Q: What are we starting from?

A: The target is a STAS domain-containing protein from Planctomycetaceae: MIDLAEGWSLTVDEGPEWLFFRLSQVSDEHELEPELAKVVWRHAEQRGRKRLVFELDHHTLLSSYLIGQLVLLHKRAEIEGGVFRLCDFAEYAHQALARMGMASRFPNYRNREDAVMGHLPQTRV

The starting binder is a nanobody, numbered sequentially along its chain: QVQLVESGGGLVQAGGSLRLSCAASGRGVILFSMGWFRQAPGKERDIVAAIFIGVDDPYYADSVKGRFTISRDNAKNTVYLQMNSLKPEDTAVYYCNALALSLDTGQIYDSWGQGTQVTVSS

All structures and outcomes here are computed predictions, untested by experiment.

Q: How does it sit?

A: Mostly against helices. The binder's CDR1 residue F32 rests on target G68, while framework I47 and CDR2 gather around target I79. CDR3 covers target V71, M100 and M102 and makes polar contacts with K75, including a hydrogen bond from binder N97.

Q: The first mutant combines V55D, L99I and I108L. In CDR2, V55 grazes target R76. In CDR3, L99 lies against target V71 and K75, and I108 against V71, M100 and M102. Would it lose grip?

A: Yes, its predicted grip loosens sharply, with no reliable pose. Reshaping two hydrophobic side chains may spoil the fit around target V71, though no single mutation can be blamed.

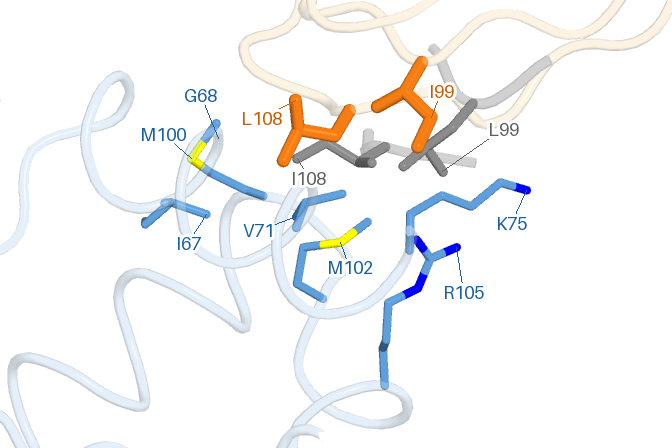
I108L and L99I near target V71, K75 and M100, with old side chains gray, new ones orange and target residues blue. Throughout, dashed lines are the polar contacts of just the one model drawn; some don't hold up in repeat predictions, and the text doesn't count them.

Q: Next come D57N, L101I and D110A. D57 brushes target R76, L101 contacts M100, and CDR3's D110 forms salt bridges with K75 and R105. What is the impact on binding?

A: Strongly negative, most likely, and the binder cannot be placed confidently. Alanine cannot form those salt bridges, a plausible but unisolated cause.

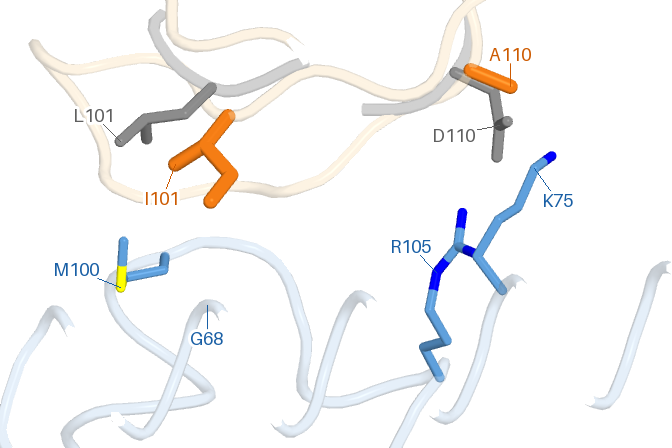
L101I and D110A overlaid on the earlier pose, near target K75, M100 and R105.

Q: A50, in CDR2, sits against target I79. What would you expect from A50P?

A: Expect much weaker binding, with no dependable pose. Proline lacks a backbone NH and may distort the strand facing target I79.

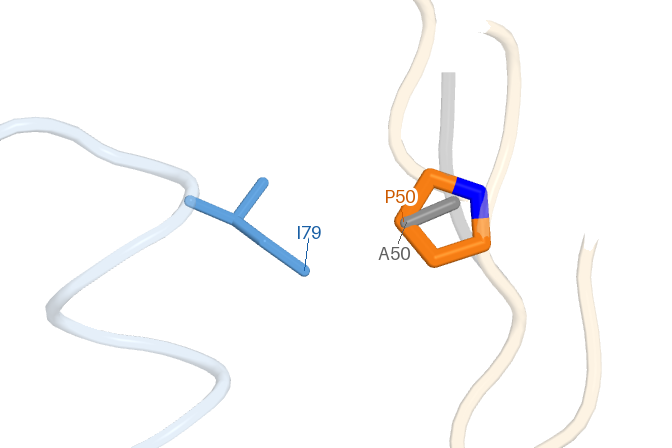
A50P beside target I79.

Q: Take S33N, Y59G and I108L. CDR1's S33 skims target K75, CDR2's Y59 lies on I79 and E80, and I108 covers V71, M100 and M102. Does recognition improve?

A: No, predicted recognition worsens greatly, and the placement becomes uncertain. Glycine removes an entire aromatic ring, but the other mutations could matter as much.

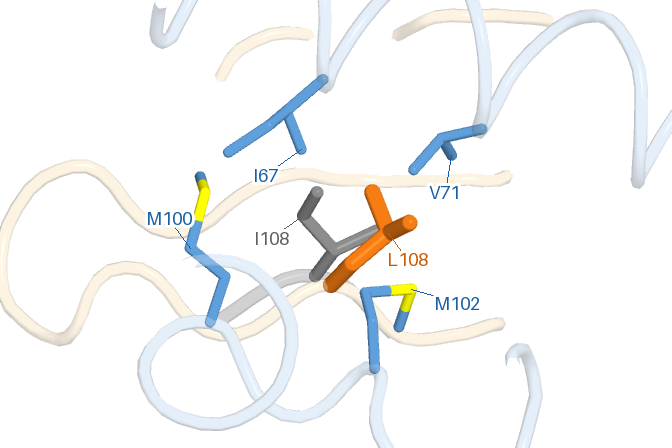
I108L overlaid on the earlier pose, near target V71, M100 and M102.

Q: Now F52E, N97D and G106L. CDR2's F52 spans target L72, R76 and I79, N97 hydrogen-bonds to K75, and CDR3's G106 grazes R99 and M100. Would the grip loosen?

A: Yes, drastically in the prediction, which finds no convincing pose. One possible cause is a charge against the target's hydrophobic L72 and I79.

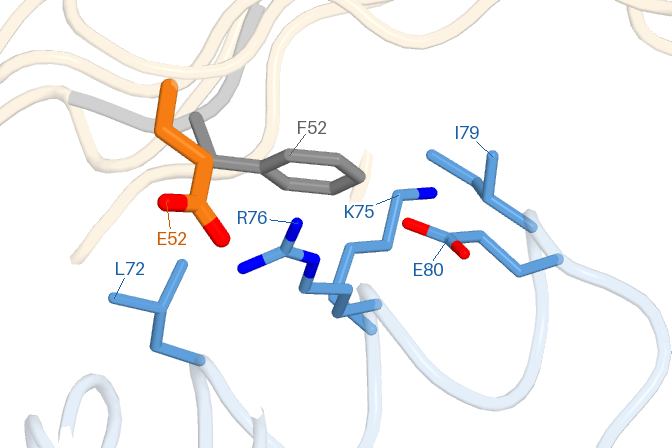
F52E overlaid on the earlier pose, near target L72, R76 and I79.

Q: Besides its side-chain contacts with target V71, M100 and M102, I108 shares a backbone hydrogen bond with M100. How would you describe the impact of I108A?

A: Very negative, most likely, with no trustworthy pose. Alanine probably leaves that hydrophobic patch unfilled.

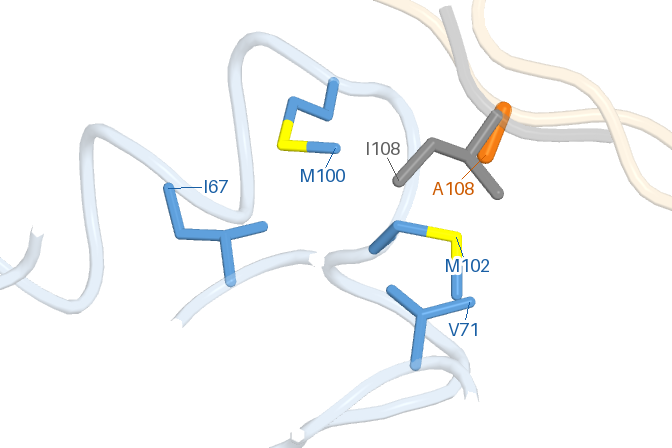
I108A near target V71, M100 and M102.

Q: What would you expect from I108L alone, against that same patch?

A: Expect far weaker binding, again without a settled pose. Leucine has isoleucine's size but branches farther out, so shape seems to matter too. This mutation could by itself explain both earlier mutants carrying it.

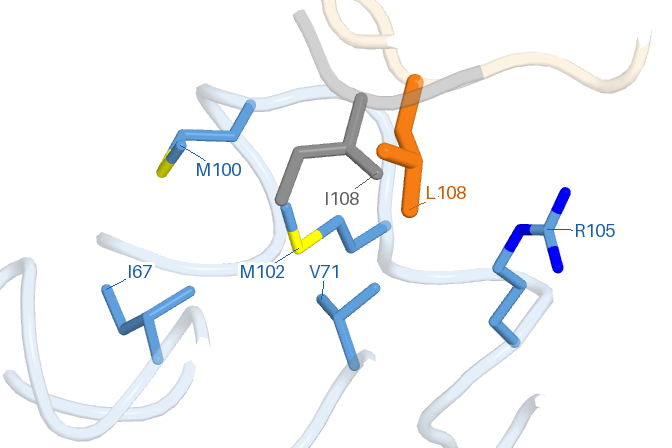
I108L near target V71, M100 and M102.

Q: Consider Q107F, I108W and D110Y, all in CDR3. Q107 hydrogen-bonds to the backbone of target R99, I108 fills the patch, and D110 pairs with K75 and R105. Is recognition better?

A: No, it is predicted to be much worse, with no clear pose. The rings may crowd the interface while sacrificing polar contacts.

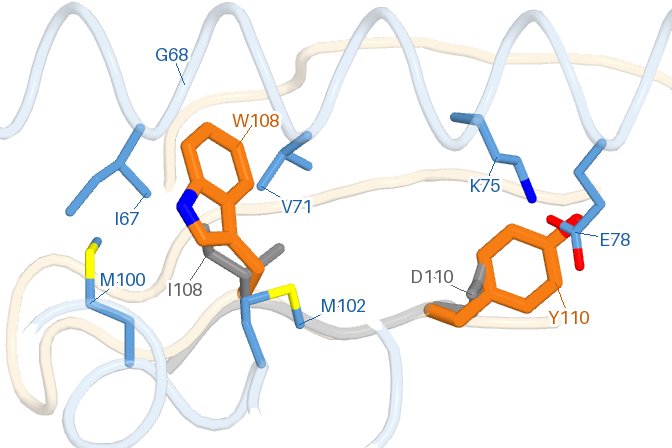
I108W and D110Y overlaid on the earlier pose, near target V71, K75 and M100.

Q: Y59 leans on target I79 and E80. Would a Y59E mutant lose grip?

A: Yes, the modelled grip falls steeply, and the pose is unreliable. Losing tyrosine's fit probably hurts, and glutamate may also repel target E80.

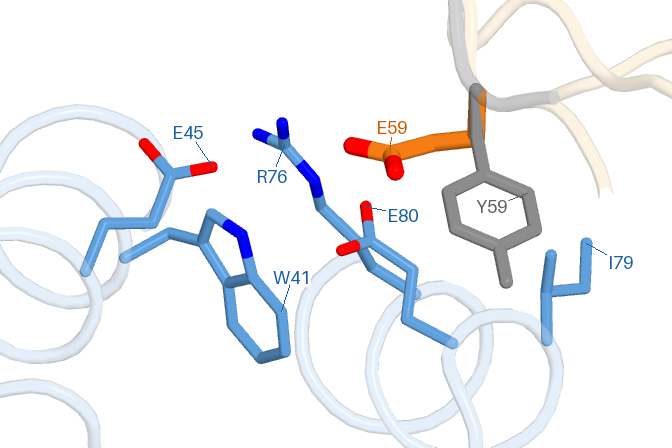
Y59E overlaid on the earlier pose, near target R76, I79 and E80.

Q: And the impact of S33G, Y59N and D110S? S33 is just within reach of target K75, Y59 meets I79 and E80, and D110 bridges to K75 and R105.

A: Heavily negative, most likely, with no credible placement. The ring and the salt bridges go together, so their costs cannot be separated.

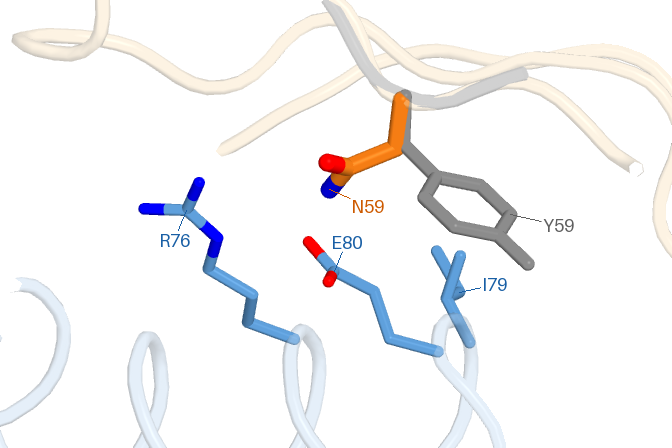
Y59N overlaid on the earlier pose, near target R76, I79 and E80.

Q: What would you expect from Y59F, L101I and I108V? Y59 contacts target I79 and E80, L101 meets M100, and I108 sits on V71, M100 and M102.

A: Expect much weaker binding and an uncertain pose, although each swap is conservative. Given the single mutants at 108, valine is a suspect, but that is unproven.

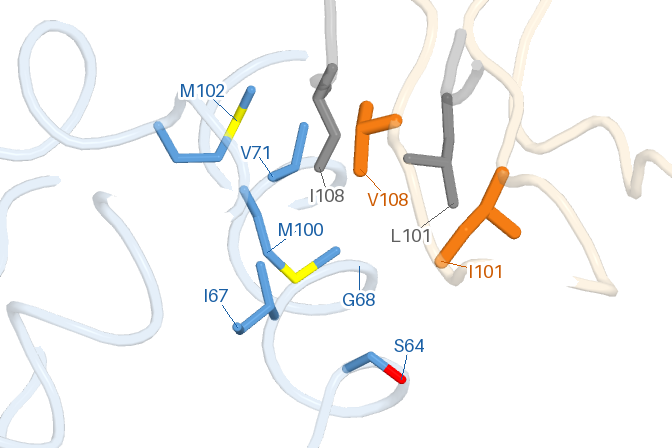
I108V and L101I near target V71, M100 and M102.

Q: G106 only brushes target R99 and M100. Does G106N improve recognition?

A: Yes, predicted recognition improves, making this the best design so far. N106 settles against target M100, and elsewhere binder D56 gains a salt bridge with target K38. The added side chain probably supplies contact that glycine could not.

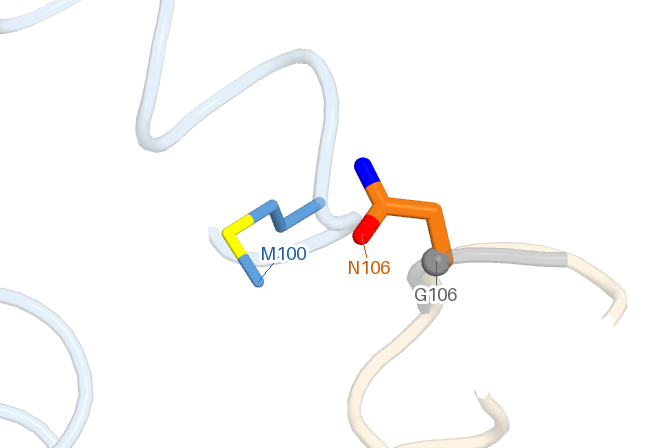
G106N beside target M100.

Q: With N106 in place, would S33V loosen the grip? S33 lightly touches target K75.

A: No, the predicted grip stays about the same. V33 rests against target K75, but apparently adds little, and the mutation is not kept.

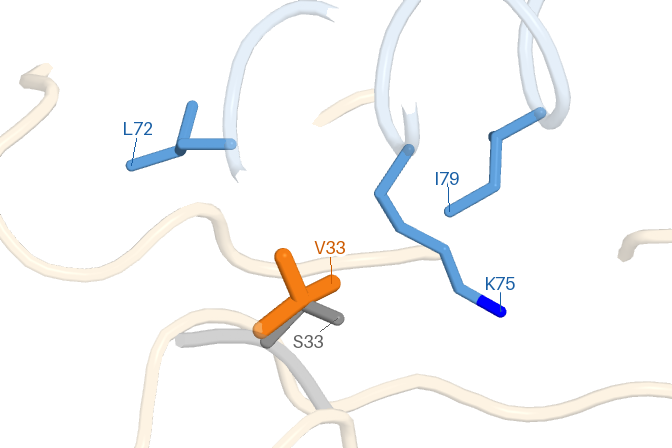
S33V near target L72, K75 and I79.

Q: L101 still lies on target M100. What is the impact of L101P?

A: Strongly negative, most likely. P101 makes no lasting contact, binder N106 loses target M100, and binder D110 comes near the like-charged target E78. Proline may bend CDR3 out of position.

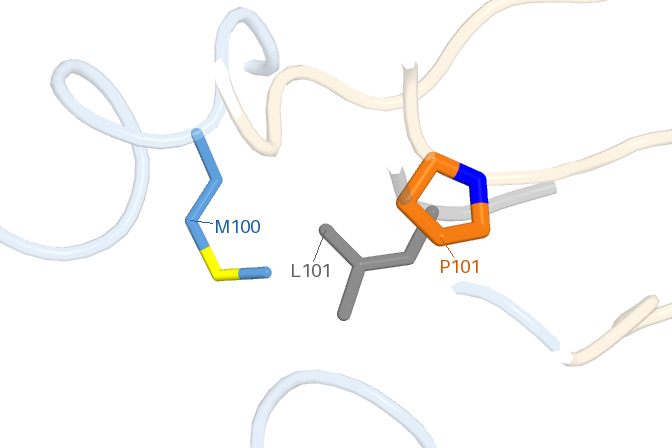
L101P with target M100.

Q: What about F52N, I53L and Y109W? F52 now covers target L72, K75, R76 and I79, I53 grazes L72, and CDR3's Y109 has no regular contact.

A: Expect far weaker binding, with no dependable pose. Losing the broad ring at 52 is a reasonable guess, though it is not isolated.

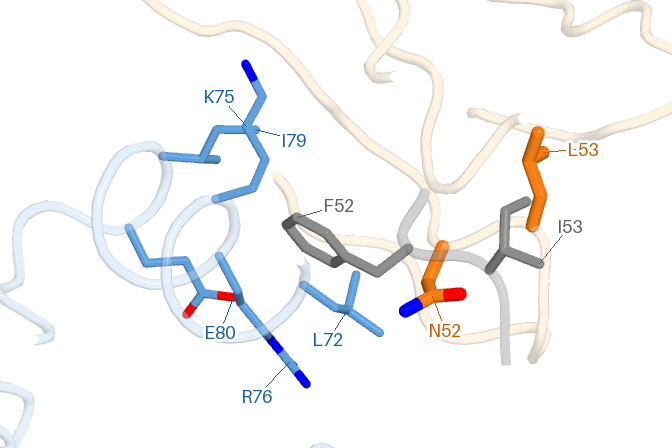
F52N and I53L overlaid on the earlier pose, near target L72, R76 and I79.

Q: Do S33V, F52Y and G54T improve recognition? S33 skims target K75, F52 covers L72, K75, R76 and I79, and CDR2's G54 makes no consistent contact.

A: Yes, predicted recognition improves, and all three join the best design so far. Y52 keeps target L72, R76 and I79 and adds a hydrogen bond to E80, while V33 meets K75 and T54 brushes L72. Binder D56 loses its bridge to target K38, but binder V55 now contacts K38, and binder D57 forms a salt bridge with target R76. Tyrosine's hydroxyl may help, though the credit cannot be divided.

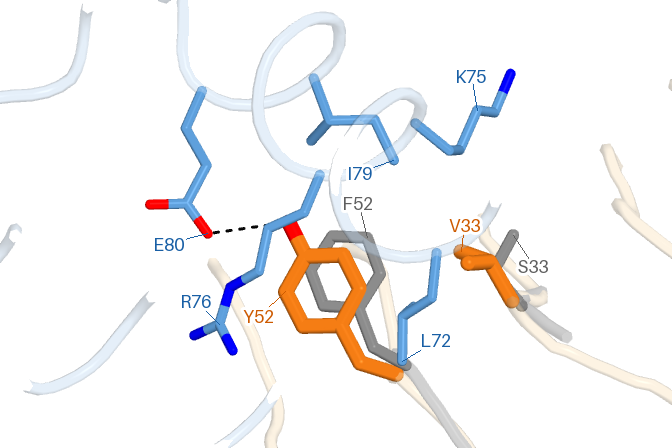
F52Y and S33V near target L72, K75, I79 and E80.

Q: From there, would Y52H, T54H and Y59R lose grip? Y52 holds target L72, R76, I79 and E80, T54 grazes L72, and Y59 lies on I79 and E80.

A: Yes, the predicted grip weakens severely, leaving no reliable pose. Replacing both tyrosines may strip hydrophobic cover from target I79.

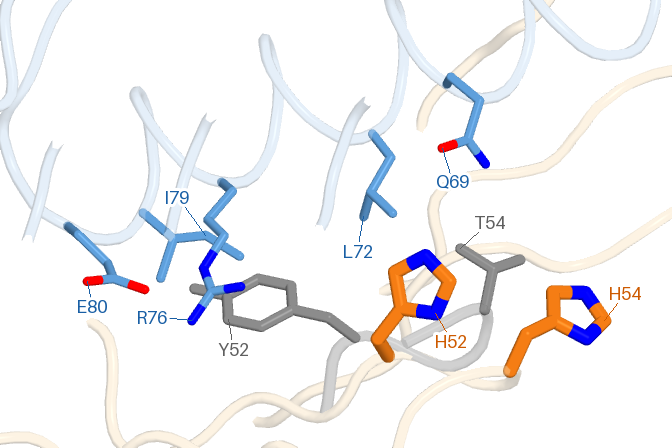
Y52H and T54H overlaid on the earlier pose, near target L72, R76 and E80.

Q: How would you describe the impact of P58I, L101F and Y109L? L101 contacts target M100, while CDR2's P58 and CDR3's Y109 have no stable target contact.

A: Positive, most likely, and all three are kept. F101 stays on target M100, I58 and L109 remain out of contact, and binder D57 now also presses against target R76. The ring may suit methionine, or the loops may shift; the contacts do not settle it.

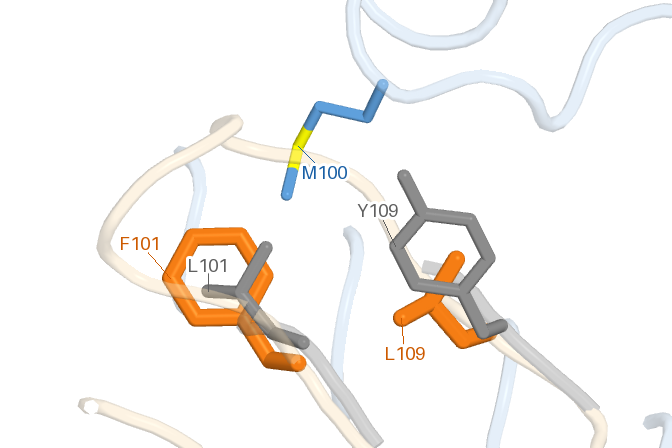
L101F and Y109L with target M100.

Q: Which design is best overall?

A: That last mutant, carrying S33V, F52Y, G54T, P58I, L101F, G106N and Y109L. It has a confidently modelled interface and is predicted to bind far better than the start: QVQLVESGGGLVQAGGSLRLSCAASGRGVILFVMGWFRQAPGKERDIVAAIYITVDDIYYADSVKGRFTISRDNAKNTVYLQMNSLKPEDTAVYYCNALAFSLDTNQILDSWGQGTQVTVSS

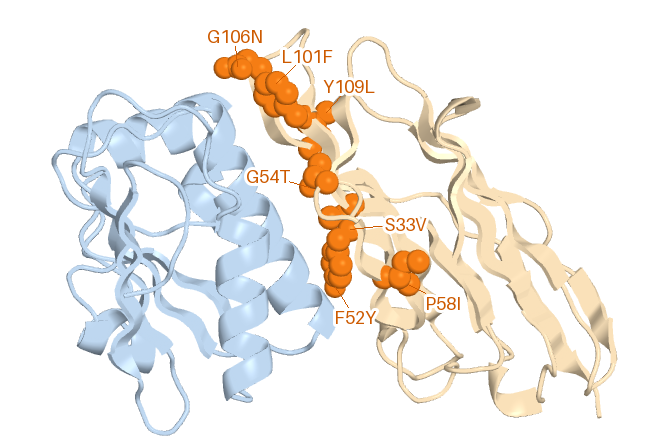
The final complex, with the target pale blue, the binder pale orange and side chains that differ from the start as orange spheres.

Q: What does this target want from a binder?

A: The predictions favor hydrophobic cover in two places. Target V71, M100 and M102 call for isoleucine at binder 108, supported by L99 and by leucine or phenylalanine at 101. Target L72 and I79 suit an aromatic ring at binder 52, with tyrosine also reaching E80, and A50 and Y59 alongside.

The favored designs also keep polar partners for the target's basic residues: binder D110 for K75 and R105, N97 for K75, and D57 for R76, though none is varied alone. Asparagine is favored over glycine at binder 106. The predictions argue against proline at 50 or 101, glutamate at 59, and alanine or even leucine at 108.